The target is fructosamine kinase: MDTFVKNTTGRAADWEAAGLDWLARAEPDGGVRICRVLGRPDGGLELERIREAAPSKSAAGAFGQALAVTHDAGAPAFGAGPDGWEGDGYQGPAGQQLDLRLGSWGSWGEFCAAARVAPLVRAGRFGADERALFGKLCDRLRAGDFDDDDAPARCHGDLWSGNVLWTEDEVVLIDPTAFGGHRESDLAALSLFGAPHLREIIAGYQQVHPLQEGWEDRVALHQIHLMLLHAVLFGGGYVTRALEIARRYA

The starting nanobody, numbered sequentially along its chain, is: QVQLVETGGGSVQAGDSLTLSCAASERTDNLMWMGWYRQVPGKEREPVAALDLLRGEINYADSVEGRFTISRDNAKNTMYLRMSSLKPEDTAVYYCAALIFNRYGGRKLYWGQGTQVTVSS

All structures and binding outcomes described here are computed predictions, not measurements.

## Gly105Gln

Gly105, in the binder's CDR3, only grazes target Phe4 and Lys6. With glutamine, predicted binding is stronger, and the mutant becomes the working design. Gln105 lies against target Lys6 and Asn7, hydrogen-bonding to the Asn7 side chain and the backbone of Val5 and Asn7. Its amide probably suits polar groups that glycine cannot reach.

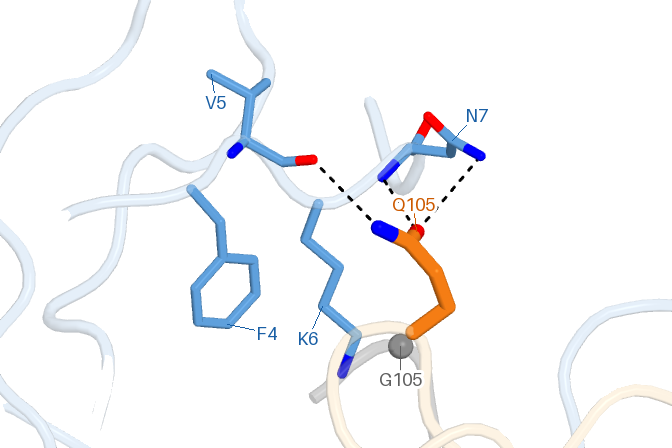
Gly105Gln beside target Phe4, Val5, Lys6 and Asn7, with the old residue in gray, the new in orange and the target in blue. The close-ups each come from a single predicted structure, whose polar contacts are dashed; the text counts only contacts that most of the models share.

## Asp52Arg

Asp52 in CDR2 rests against target Tyr238 and hydrogen-bonds to it. The arginine mutant is predicted to bind far worse and is discarded. It cannot be placed reliably, so its contacts are unknown, but a long, positive side chain plausibly misfits the site of a short hydrogen-bond acceptor.

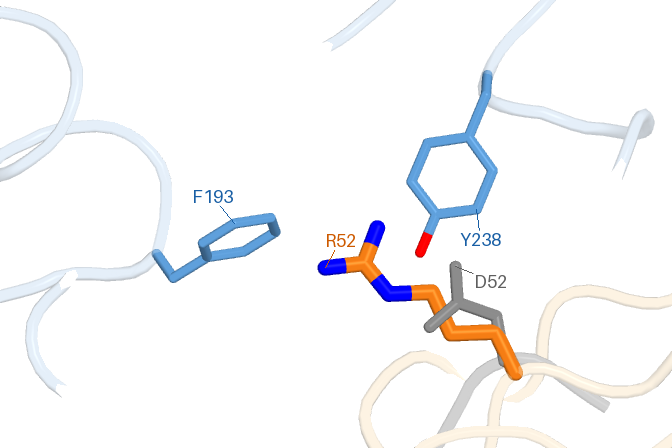
Asp52Arg with target Phe193 and Tyr238.

## Trp33Tyr

In CDR1, Trp33 leans on target Phe234. Tyrosine leaves predicted affinity about the same, so tryptophan stays. Tyr33 still touches Phe234 and adds a hydrogen bond to its backbone, but binder Tyr37 loses its bond to the backbone of target Leu233. Gain and loss may cancel.

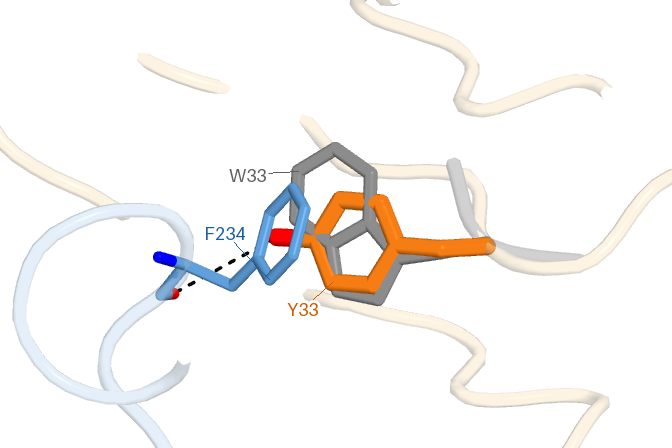
Trp33Tyr with target Phe234.

## Leu54Tyr

Leu54 in CDR2 contacts target Phe193. The tyrosine mutant comes out about level in the prediction and is not adopted. The ring retains Phe193, reaches target Trp160 and hydrogen-bonds to Ser161, while binder Asp52 stops packing against target Tyr238, perhaps offsetting these additions.

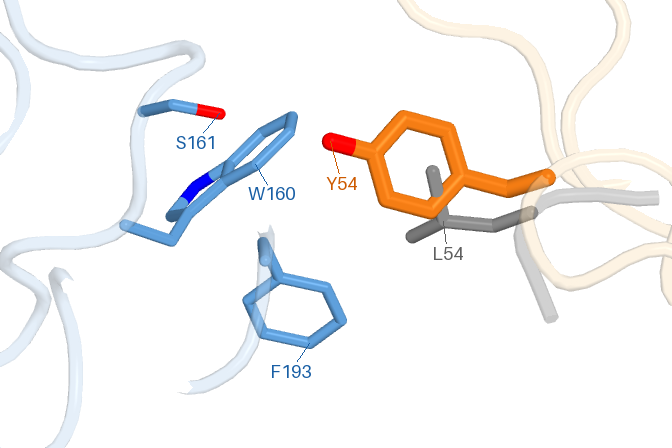
Leu54Tyr with target Trp160, Ser161 and Phe193.

## Lys108Thr

Lys108 in CDR3 sits against target Ala94. Threonine is superior by the score and joins the working design. It touches the same alanine, so contacts do not explain the gain. A short, β-branched side chain may favor the local backbone shape.

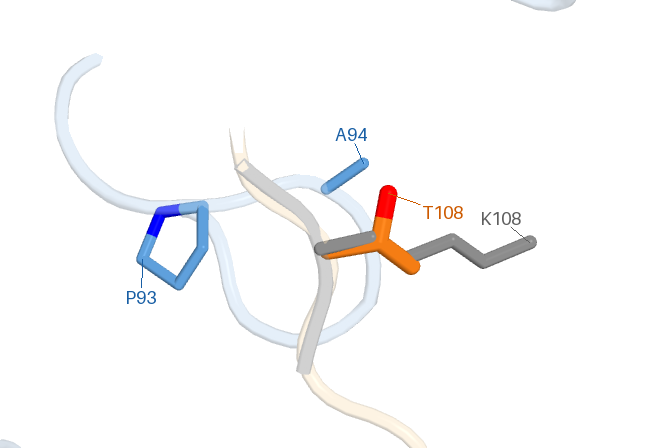
Lys108Thr with target Pro93 and Ala94.

## Gly106Pro

Gly106 in CDR3 makes only glancing contact with target Lys6 and Asp175. Predicted affinity is far lower with proline, and glycine is retained. Pro106 meets target Lys6, Asn7 and Thr8, but binder Tyr104 and Arg107 lose their respective hydrogen bonds to target Arg49 and His230. Proline's constrained backbone probably distorts the loop on both sides.

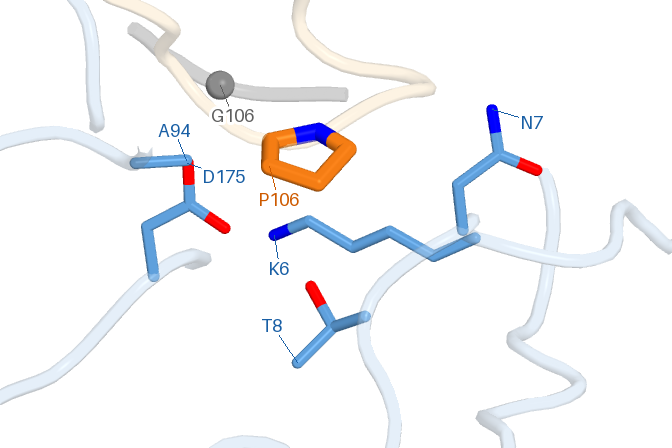
Gly106Pro with target Lys6, Asn7, Thr8, Ala94 and Asp175.

## Arg107Lys

Arg107 in CDR3 engages the target through a salt bridge to Asp158, a hydrogen bond to His230, packing against Trp160 and a backbone-to-backbone bond with Ala94. Predicted binding is essentially unchanged with lysine, and arginine stays. Lys107 keeps the Trp160 and Ala94 contacts and touches target Pro93, but lacks the links to Asp158 and His230. Those particular bonds therefore appear dispensable.

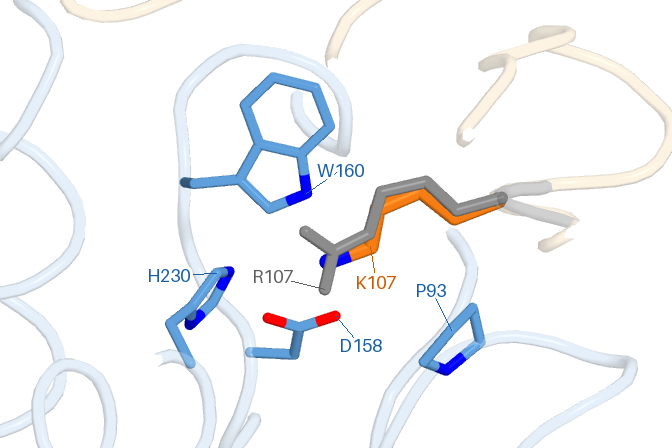
Arg107Lys with target Pro93, Asp158, Trp160 and His230.

## Arg107Tyr

Tyrosine next replaces the same arginine, with its ties to target Ala94, Asp158, Trp160 and His230. This mutant comes out far behind in the prediction and is dropped. Tyr107 makes the same contacts as lysine, so these cannot account for the difference. The site may need positive charge near Asp158, or a flexible chain instead of a rigid ring.

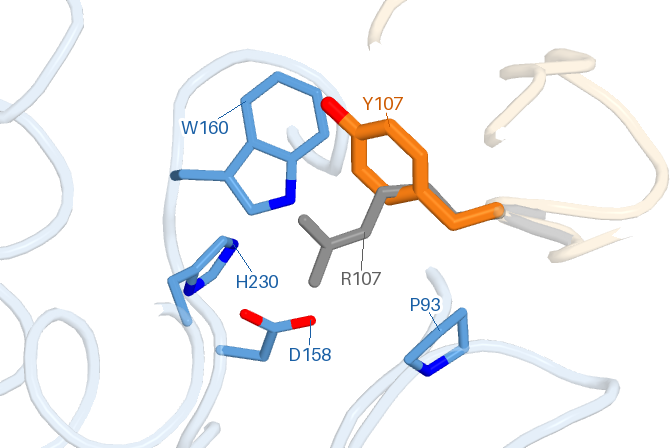
Arg107Tyr with target Pro93, Asp158, Trp160 and His230.

## Leu99Gly

Leu99 in CDR3 nestles against target Pro93 and Phe234. Predicted binding is much weaker with glycine, so leucine remains. Gly99 has no stable contact with the target, binder Arg107 loses its bond to target His230, and binder Arg55 comes near the similarly charged target Arg241. Removing the side chain likely leaves a hydrophobic gap that unsettles the wider interface.

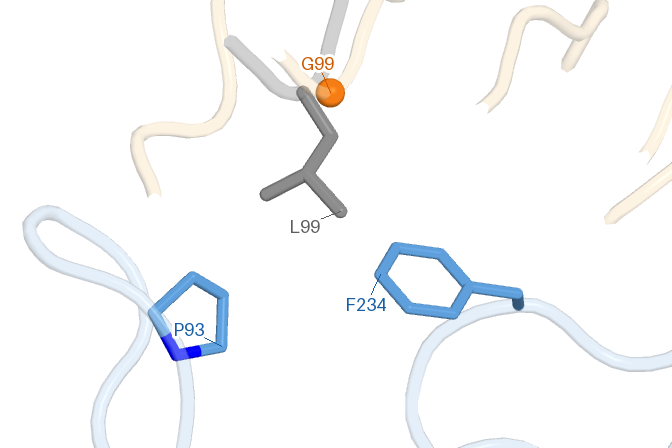
Leu99Gly with target Pro93 and Phe234.

## Tyr104Trp

Tyr104 in CDR3 lies on target Phe4 and Arg49, hydrogen-bonding to the latter. The tryptophan mutant is predicted to bind about equally well and is not carried forward. Trp104 touches both residues and target Ile50 but gives up the hydrogen bond. Its broader ring may compensate for that loss.

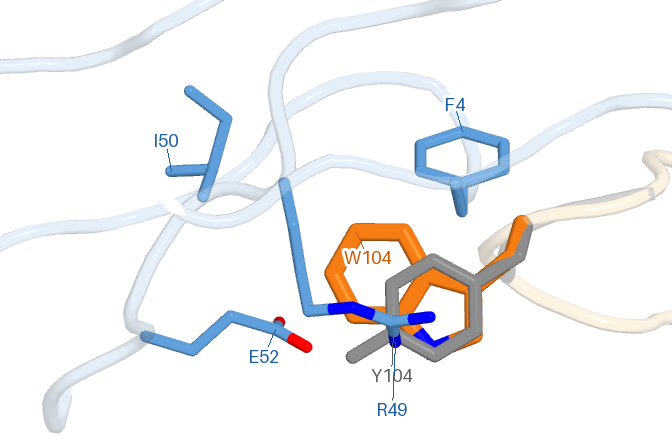
Tyr104Trp with target Phe4, Arg49, Ile50 and Glu52.

## Phe101Ile

Phe101 in CDR3 covers target Trp160 and Gly162. Isoleucine is inferior by the score, and phenylalanine is kept. Ile101 reaches only Trp160, and the contacts of binder Arg103 and Tyr104 shift. A flat aromatic ring probably spans this patch better than a smaller, branched side chain.

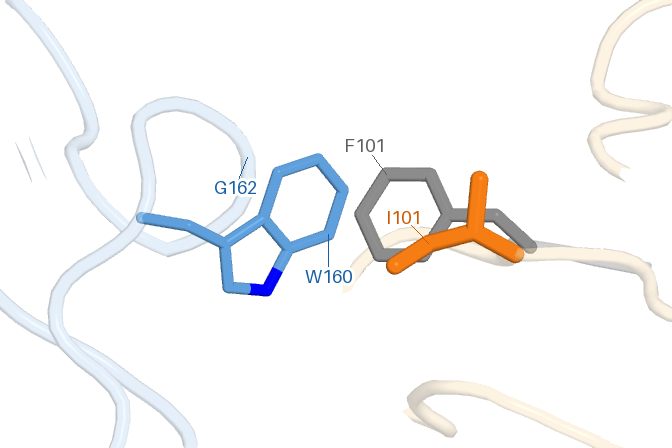
Phe101Ile with target Trp160 and Gly162.

## Thr108Glu

Thr108, introduced earlier in CDR3, touches target Ala94. Glutamate lowers predicted affinity, so threonine stays. Glu108 preserves that contact, while in the binder's framework Glu46 loses a salt bridge to target Arg125 and the Arg45 backbone bonds to it instead. The local contacts offer no explanation, although greater length or negative charge may be unfavorable here.

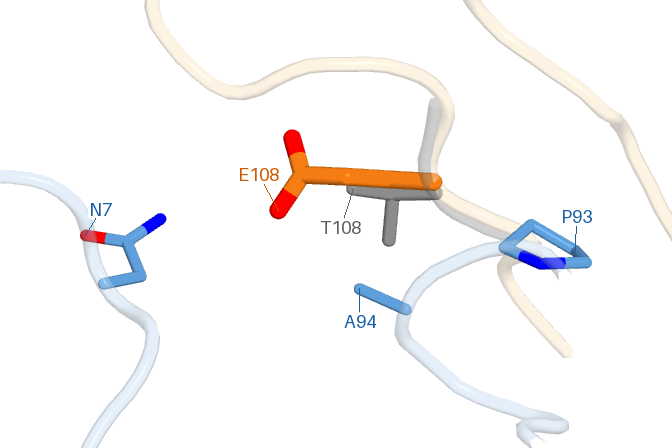
Thr108Glu with target Asn7, Pro93 and Ala94.

## Arg55Leu

Arg55 in CDR2 rests on target Tyr238. The leucine mutant comes out ahead in the prediction and becomes the working design. Leu55 fits against Gly237, Tyr238 and Arg241 on a target helix, and binder Glu57 gains a salt bridge to Arg241, although binder Glu46 loses its bridge to target Arg125. Leucine probably helps by adding nonpolar contact and removing a positive charge near Arg241.

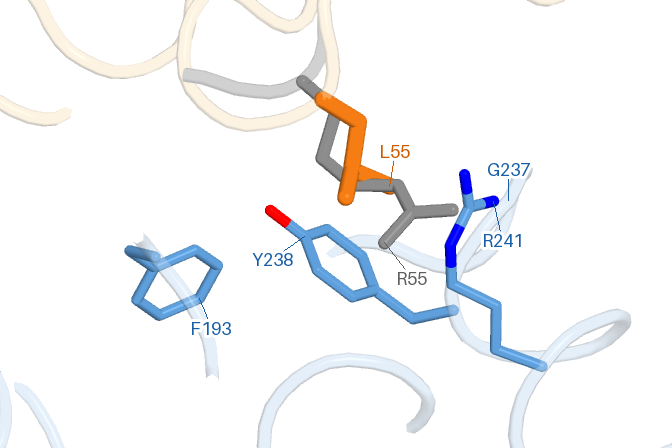
Arg55Leu with target Phe193, Gly237, Tyr238 and Arg241.

## Met32Leu

Met32 in CDR1 abuts target Trp160. Leucine makes little difference to predicted binding, and methionine is retained. Leu32 also meets Trp160, suggesting that either hydrophobic residue serves, even though binder Arg103 loses its contacts with target Gly162 and Leu165.

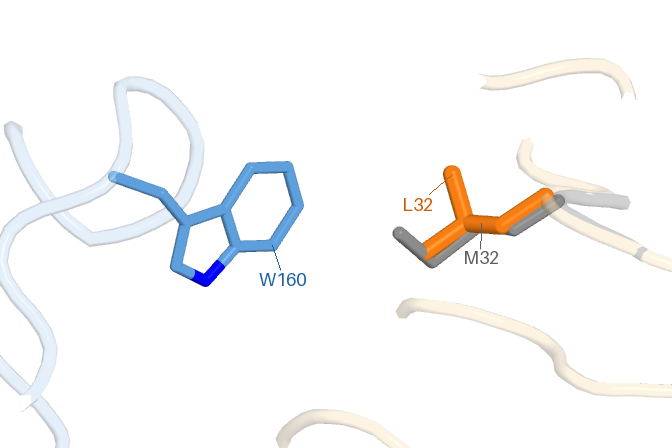
Met32Leu with target Trp160.

## Leu54Ile

Leu54, the CDR2 residue against target Phe193, is now exchanged for its isomer. The two are about even by the score, leaving the working design unchanged. Ile54 maintains the Phe193 contact. Together with the tyrosine mutant, this suggests a site tolerant of different hydrophobic shapes.

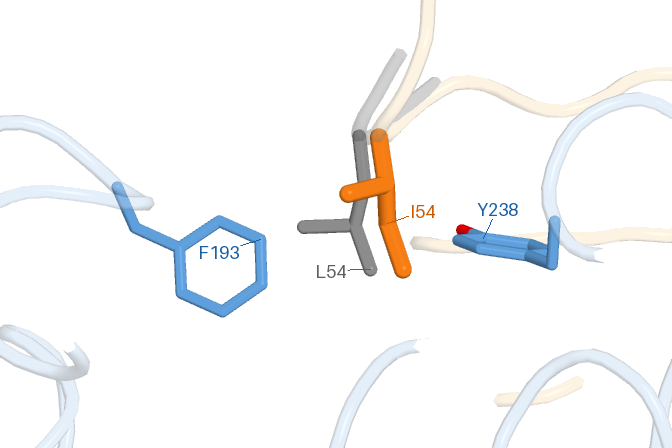
Leu54Ile with target Phe193 and Tyr238.

## Thr108Leu

Leucine takes the place of Thr108, which lies against target Ala94. The mutant is predicted to bind much worse and is set aside. Leu108 only brushes target Pro93 and Ala94, and binder Leu55 loses contact with target Gly237. Since lysine, glutamate and leucine all trail threonine, compactness or β-branching may matter more here than charge.

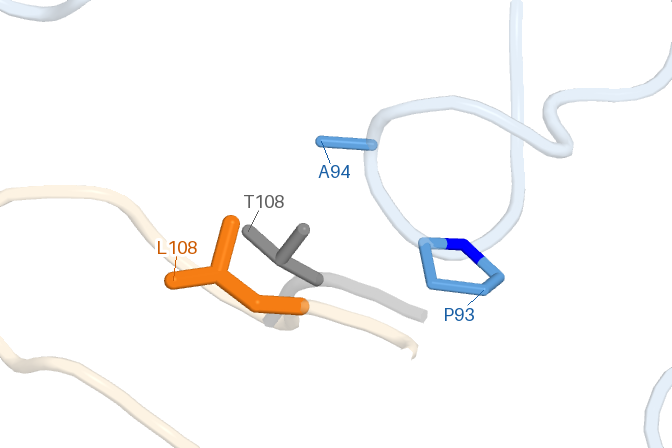
Thr108Leu with target Pro93 and Ala94.

## Leu109Lys

Leu109 in CDR3 touches target Pro93 and Gln96, and its backbone hydrogen-bonds to that of Ala94. With lysine, predicted binding is weaker, so leucine stays. Lys109 keeps these contacts, reaches target Phe234 and adds hydrogen bonds to Gln96 and the Leu233 backbone. However, binder Gln105 loses hydrogen bonds to target Val5 and Asn7. That loss, or the cost of partly burying a charge, may outweigh the additions.

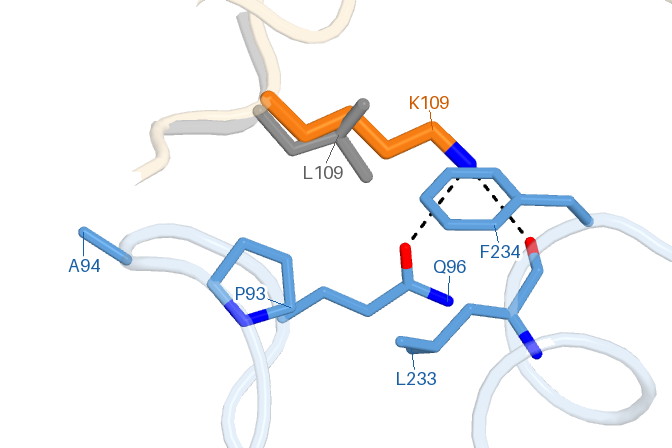
Leu109Lys with target Pro93, Ala94, Gln96, Leu233 and Phe234.

## The final design and the target's preferences

The best design carries Arg55Leu/Gly105Gln/Lys108Thr. It is predicted to bind far better than the starting nanobody, and its interface is modelled with confidence.

Its sequence is: QVQLVETGGGSVQAGDSLTLSCAASERTDNLMWMGWYRQVPGKEREPVAALDLLLGEINYADSVEGRFTISRDNAKNTMYLRMSSLKPEDTAVYYCAALIFNRYQGRTLYWGQGTQVTVSS

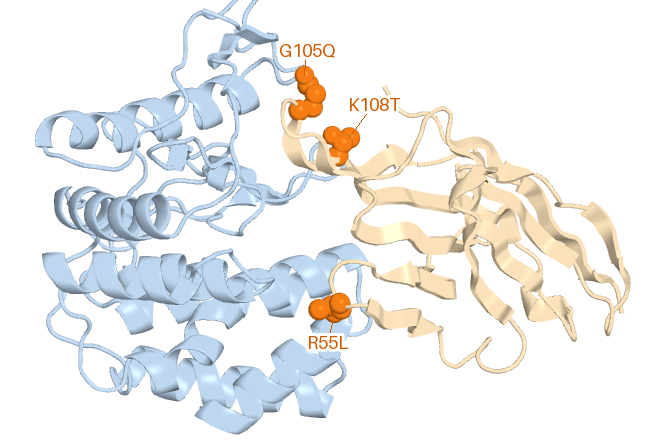
The whole final complex, with the target in pale blue, the binder in pale orange and side chains that differ from the start as orange spheres.

The predictions favor an interface carried largely by CDR3. It needs a hydrophobic side chain at binder position 99 against target Pro93 and Phe234, and prefers an aromatic ring at 101 over target Trp160 and Gly162. Glutamine at 105 supplies hydrogen bonds to the target's N-terminal segment. Glycine suits 106, a flexible, positive side chain suits 107, and compact threonine at 108 and leucine at 109 fit along the target loop around Ala94. In CDR2, the favored residues are aspartate at 52, bonded to target Tyr238, and leucine at 55, with Glu57 paired to target Arg241.

Binder positions 32, 33, 54 and 104 tolerate the hydrophobic or aromatic alternatives tried, without predicted gain. The predictions argue against arginine at 52, glycine at 99, isoleucine at 101, proline at 106, tyrosine at 107, longer side chains at 108 and lysine at 109. They also caution against adding contacts at one position at the expense of hydrogen bonds elsewhere in CDR3.